# Substitutions in a minibinder against Ignicoccus RecB

The target was the recombinase RecB from Ignicoccus, possibly a single domain of it.

Target sequence: MKVYLVAHAPSSVQRLEDFAKLAFNLDLVDVLVVTKPSGVAAQVGLPEISKMAYKLDKKLVVLPDIDDAVELLKPDKVYTVSHDYGRRVRELEKADSVMIVVGLSDPGLTKTEAQKGEAIYPDGTSGDIGPIAAVSILLSGLGK

Starting binder sequence: SKRERRIKYAAGALYLMLKEGFSEEEAKKILKENFSEEELKEIFDLAEEIRERGFEDAEGFPYAISAISAERLKELLELV

Predicted complex (target, then binder):
Amino acid sequence: MKVYLVAHAPSSVQRLEDFAKLAFNLDLVDVLVVTKPSGVAAQVGLPEISKMAYKLDKKLVVLPDIDDAVELLKPDKVYTVSHDYGRRVRELEKADSVMIVVGLSDPGLTKTEAQKGEAIYPDGTSGDIGPIAAVSILLSGLGK
Amino acid sequence: SKRERRIKYAAGALYLMLKEGFSEEEAKKILKENFSEEELKEIFDLAEEIRERGFEDAEGFPYAISAISAERLKELLELV
Repeated sequence: MKVYLVAHAPSSVQRLEDFAKLAFNLDLVDVLVVTKPSGVAAQVGLPEISKMAYKLDKKLVVLPDIDDAVELLKPDKVYTVSHDYGRRVRELEKADSVMIVVGLSDPGLTKTEAQKGEAIYPDGTSGDIGPIAAVSILLSGLGK
Repeated sequence: SKRERRIKYAAGALYLMLKEGFSEEEAKKILKENFSEEELKEIFDLAEEIRERGFEDAEGFPYAISAISAERLKELLELV
């Protein structure tokens, strides 16, 4: 089983680097995709996480938008992570390839973006726990 | 086309390699495992265009692949 993580619309270097650290140090994650990067995240963050991918022998792909990631990787299942729009789940369905899309902007994914996959959020959460924590919880349930 | 997409991805990867501090010679050594000399010329020309325009205008320059080993790069190019 392969997992593709999509980090959508990062505008902060720190958030992008922290998310890349998660993605590149999880064996289940085959590719980190960054979509629609802007500002200093694009100018400073992308070279930095590219260096991280090089050091860790990992795969990074940068694309204009979420639809481009789906077209390129052709996952069997697409989930979108959204506090506002996601169904609360304890476990994820296994598939040969699973894409998990998360917004790295402060408002997270828009409604339109969340609709590009099955919108989910970790069960047992009372509020927005941030993208790294949410993905970490969801991925821990995927292997079961 | 697949050829055009491969060249675009490789140009993005070349751009990031150079920004990370790879020399053109080092980058070419990595890329030549997957591209002909003619394709390499196209890749370098396109990477220079990305440098001039800025990467964040990626709607016209779609993509970077940051797998610097020839094997990881080959794996990503097979998706294209």

All structures and binding effects described here were predicted by computation, not measured in a laboratory.

Trial 1. E20R in the binder's first helix, with A64H in its strand, was strongly disfavored by the calculation. Glu20 had hydrogen-bonded to target Ser50 and the Lys51 backbone, while Ala64 paired backbones with target Val62. The variant could not be placed reliably, so contacts offered no explanation, and the starting design remained the baseline.

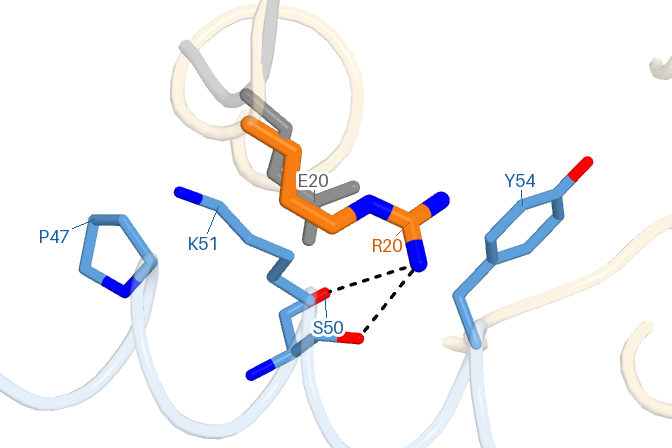
E20R near target Ser50 and Lys51, with the old side chain gray, the new one orange and target residues blue. Dashes in these pictures mark polar contacts in a single prediction; some don't hold up in repeat predictions, and the text doesn't count them.

Trial 2. The loop substitution E56Y, together with A64Y, was predicted to impair binding. Tyr56 traded a hydrogen bond to the target's Gly39 backbone for packing against its Ala42 and Leu46. Tyr64 kept the strand pairing, but binder Phe55 lost target Val62. The added rings may have crowded this patch, and neither was kept.

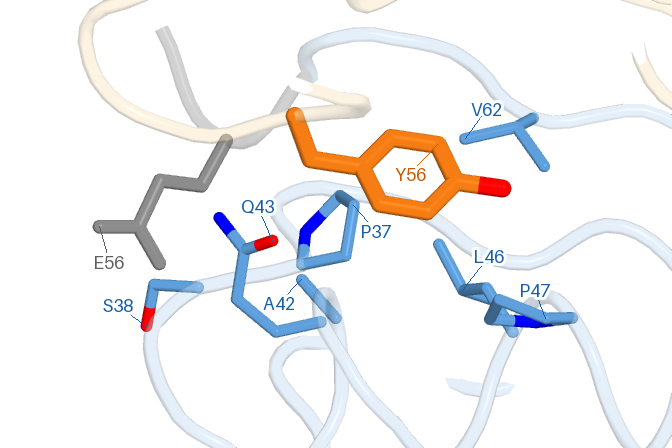
E56Y with target Ala42, Gln43 and Leu46.

Trial 3. I68G, in the loop after the strand, was predicted to stabilize the complex and became the baseline. Ile68 had rested on target Tyr54, whereas Gly68 formed a backbone hydrogen bond with target Lys58. Binder Ile30 now reached Tyr54. Removing the side chain probably let the flexible loop approach the target's backbone.

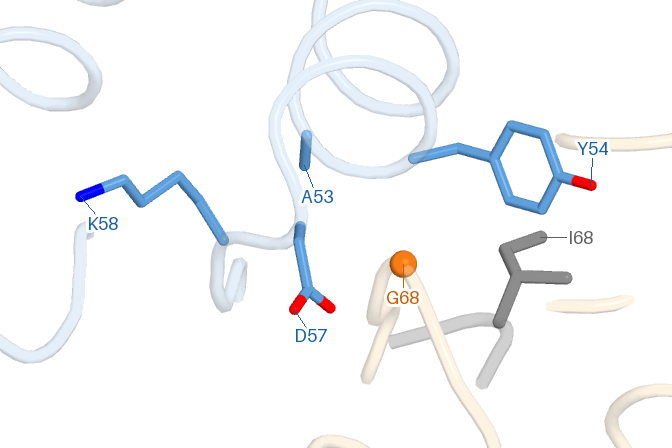
I68G with target Tyr54, Asp57 and Lys58.

Trial 4. G68R, with R72I in the fourth helix, underperformed badly in silico and was discarded. Arg68 leaned on target Tyr54 and gave up the backbone bond to target Lys58. Ile72 only grazed target Asp57, where arginine had formed a salt bridge. Either lost polar interaction could have been costly.

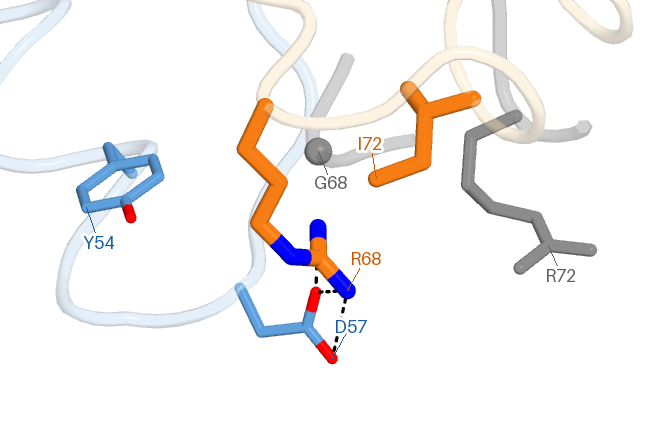
G68R and R72I near target Tyr54 and Asp57, with the old binder laid onto the new pose.

Trial 5. The loop substitution A58Y, combined with R72N, was predicted to improve binding greatly, and both entered the baseline. Position 58 made no lasting contact before or after. Asn72 replaced the salt bridge with hydrogen bonds to the side chain and backbone of target Asp57. Binder Gly68 switched from target Lys58 to Asp57, which binder Ser69 also bonded. The short amide plausibly allowed a closer polar network, although its effect was not isolated.

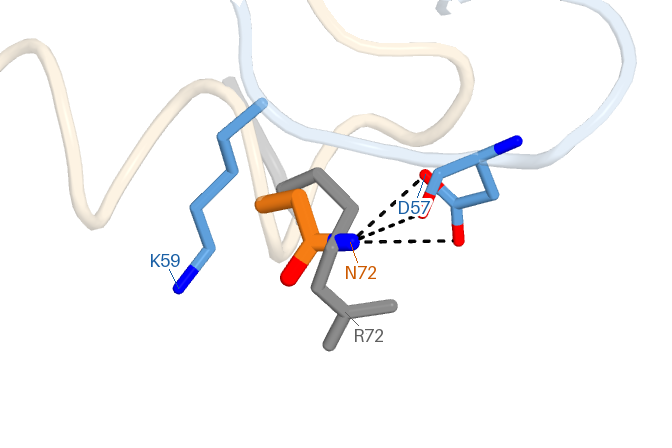
R72N with target Asp57 and Lys59.

Trial 6. E56G and the C-terminal V80Y were expected to hurt binding severely, so the baseline stood. Glycine abandoned the glutamate's contacts with target Ser38 and Gly39. Tyr80 packed against target Leu72, which valine had only brushed, but this apparently could not compensate.

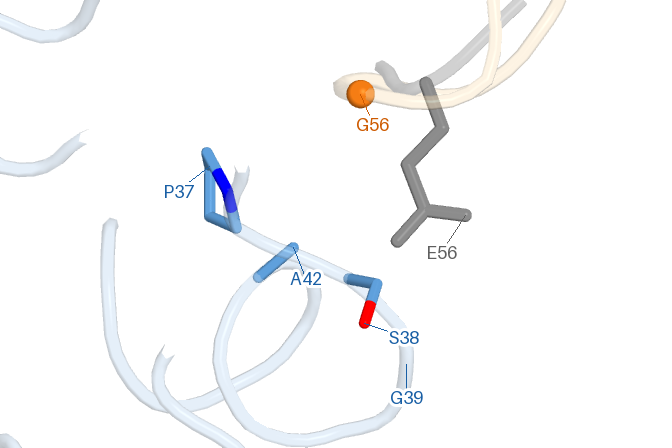
E56G with target Ser38 and Gly39.

Trial 7. K19P in the first helix, with E56D, was predicted to destabilize the complex and was set aside. Lys19 had bonded to the target's Gln43 backbone and lain against its Pro47; proline did neither, and tends to distort helices. Asp56 preserved the bond to target Gly39 and added one to Gln43, making proline the likelier cause.

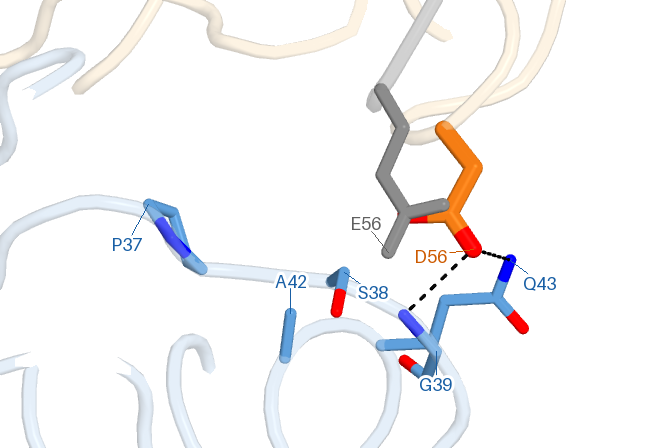
E56D with target Ser38, Gly39 and Gln43.

Trial 8. F22A, in the loop after the first helix, was disfavored by the calculation, and phenylalanine stayed. Its ring had packed against target Lys51 and Tyr54, which alanine no longer reached. Covering the tyrosine ring and the lysine's hydrocarbon stem evidently helped this baseline.

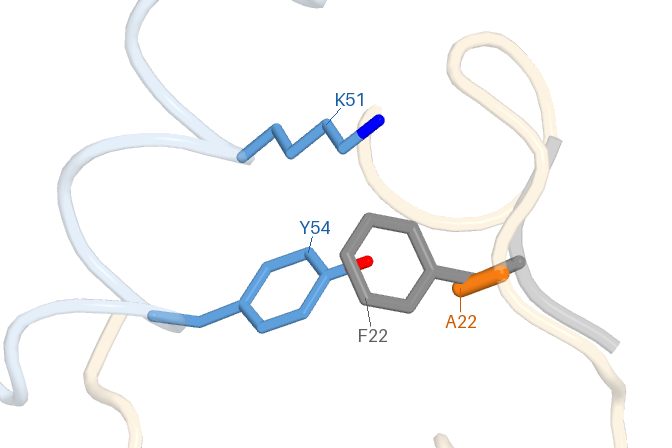
F22A with target Lys51 and Tyr54.

Trial 9. Two loop substitutions, F22E and P62Q, underperformed in silico and were dropped. Glu22 made no persistent contact, despite the positive charge of target Lys51. Gln62 gained a backbone bond to target Leu63 and still touched target Pro64, but lost the proline's packing on target Pro37. The missing aromatic ring may again have mattered.

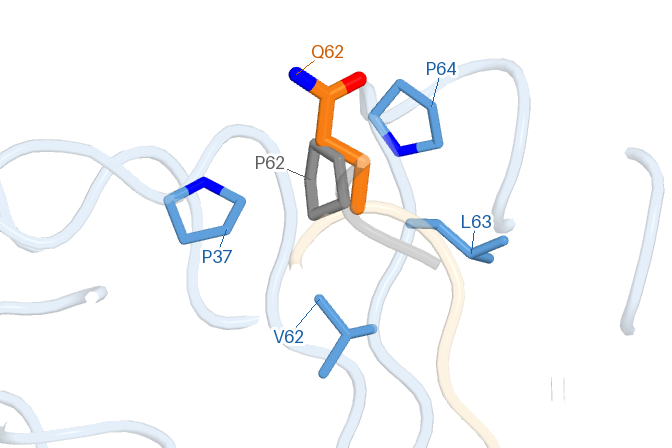
P62Q with target Pro37, Leu63 and Pro64.

Trial 10. G68I, with L79I in the fourth helix, was predicted to impair binding sharply, and neither was retained. The restored Ile68 scarcely met target Tyr54, and the backbone bonds from binder positions 68 and 69 to target Asp57 vanished. Ile79 only skimmed target Leu72, against which leucine had packed. The result was consistent with a preference for glycine at 68.

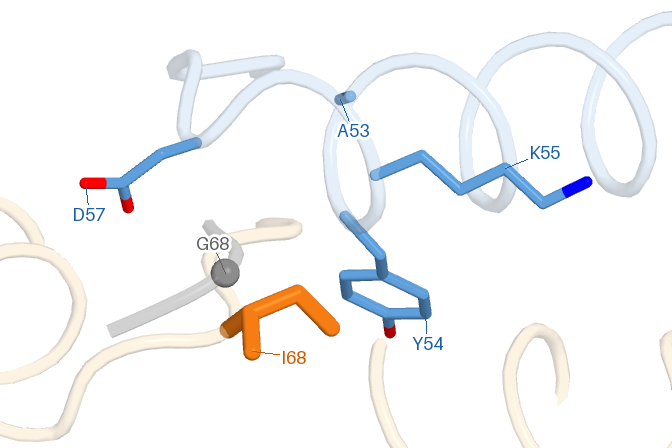
G68I with target Tyr54 and Asp57.

Trial 11. The loop substitution F55I, with L79K, left predicted binding about the same and the baseline unchanged. Ile55 packed against target Ala42 and Gln43, where phenylalanine had touched target Leu46. Lys79 lay against target Leu72 and Leu73, its long stem perhaps standing in for leucine.

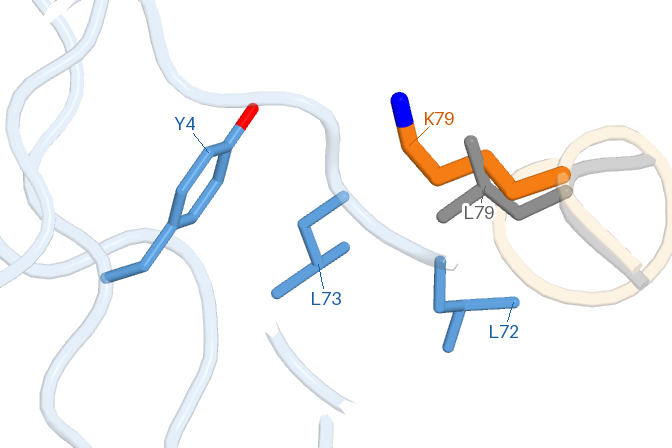
L79K with target Leu72 and Leu73.

Trial 12. G60A in a loop and S66Q in the strand were favored by the calculation and carried forward. Neither residue at 60 contacted the target consistently. Gln66 retained serine's hydrogen bond to target Ser50 and backbone pairing with target Leu60, while adding packing against Ser50. Binder Glu26 also reached target Tyr54. Glutamine may have filled the space better, or alanine may have stiffened its loop.

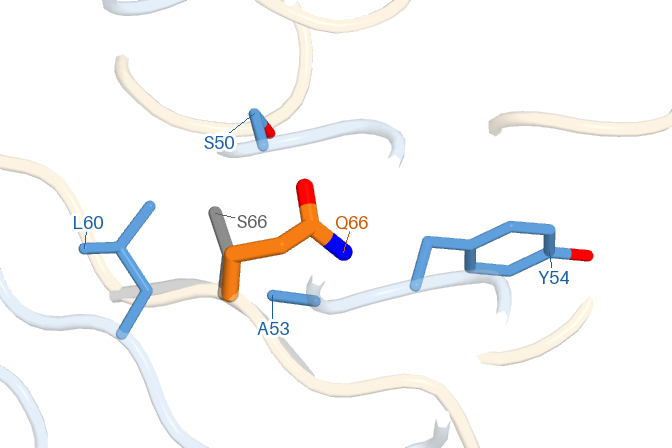
S66Q with target Ser50, Tyr54 and Leu60.

Trial 13. Y58N made little difference in silico, and Tyr58 was retained. Neither side chain held on to the target. The ring thus seemed dispensable, indirectly suggesting that R72N had supplied the gain in trial 5.

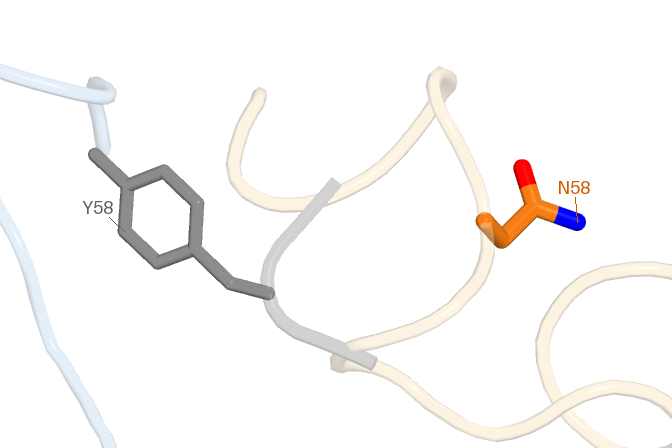
Y58N, with the old binder laid onto the new pose and no target residue close enough to draw.

Trial 14. The strand substitutions A64F and I65V were roughly neutral in the calculation and were not adopted. Phe64 kept its pairing with target Val62 and extended to target Ser50 and Leu60, while Val65 touched target Val61 as isoleucine had. Binder Lys19 and Glu20 lost packing on target Pro47 and Lys51, respectively, possibly offsetting the additions.

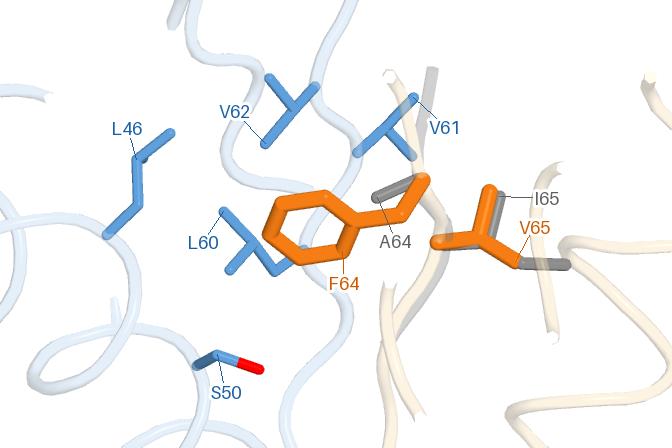
A64F and I65V with target Ser50, Leu60, Val61 and Val62.

Trial 15. Y9F in the first helix, with A64F, was expected to hurt binding, and the baseline held. Phe9 packed against target Leu63 just as tyrosine had. Phe64 reached only target Val62, like alanine, and binder Glu75 lost its packing on target Lys59. The extra bulk appeared to buy little.

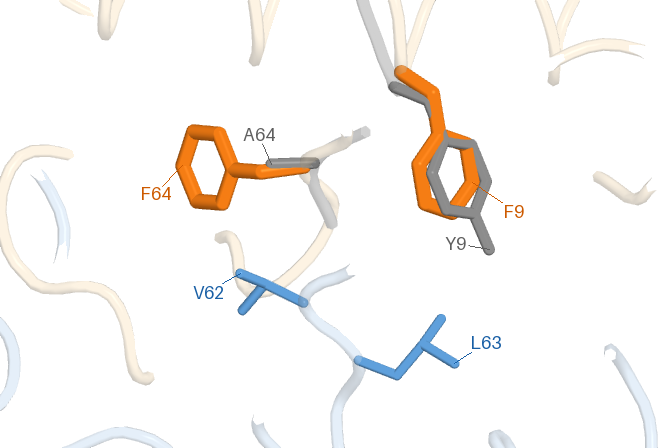
A64F and Y9F with target Val62 and Leu63.

Trial 16. F22A with Y58D was predicted to leave binding essentially unchanged and was not kept. Ala22 forfeited packing on target Lys51, Tyr54 and Lys55. Asp58 made only glancing contact with target Ser38 and Gly39, but binder Glu59 gained a backbone bond to target Gln43 and binder Ala60 met target Pro37. These gains may have balanced a loss like that in trial 8.

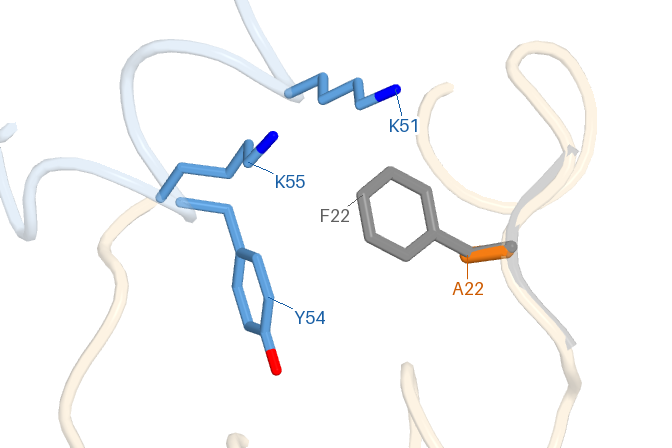
F22A with target Lys51, Tyr54 and Lys55.

Trial 17. A64F alone was predicted to destabilize the complex markedly and was rejected. Phe64 kept alanine's contacts with target Val62, but binder Leu16, Glu26 and Glu75 lost packing on target Leu46, Tyr54 and Lys59, respectively. The ring may have shifted the binder. Its milder outcomes alongside I65V or Y9F suggested a dependence on context, which the contacts did not fully explain.

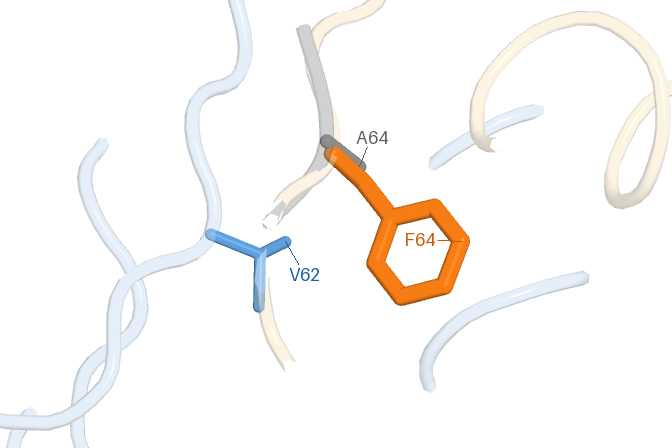
A64F with target Val62.

The best design was the baseline from trial 12, carrying A58Y, G60A, S66Q, I68G and R72N. It far outperformed the starting design in silico, and its interface was predicted with confidence.

Final binder sequence: SKRERRIKYAAGALYLMLKEGFSEEEAKKILKENFSEEELKEIFDLAEEIRERGFEDYEAFPYAIQAGSAENLKELLELV

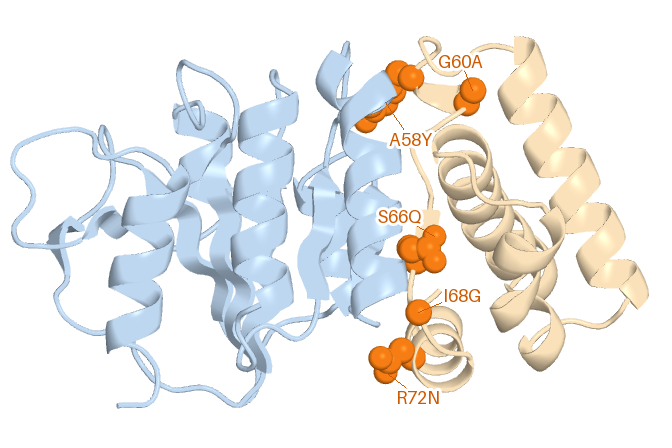
The final complex, with the target pale blue, the binder pale orange and side chains that differ from the start as orange spheres.

For this target, the predictions favored a binder strand paired with the target's Leu60 and Val62, with small alanine at binder position 64 and hydrogen-bonding glutamine at 66, the latter introduced alongside Ala60. At target Asp57 they favored a close polar network made by binder Gly68, Ser69 and Asn72. Along the target helix from Leu46 to Lys55, the best model relied on packing by binder Leu16, Lys19, Glu20 and Phe22, with binder Met17, Glu26 and Ile30 also surrounding target Tyr54. Binder Tyr9 covered target Leu63, and binder Glu75 formed a salt bridge with target Lys59.

The calculations argued against large side chains at binder position 68, aromatic bulk at 64 and removal of the ring at 22 without compensating contacts. Proline at 19, isoleucine at 72 and replacements for Glu56 also fared poorly, though only in paired substitutions. Position 58 appeared tolerant, as did the combination of isoleucine at 55 and lysine at 79.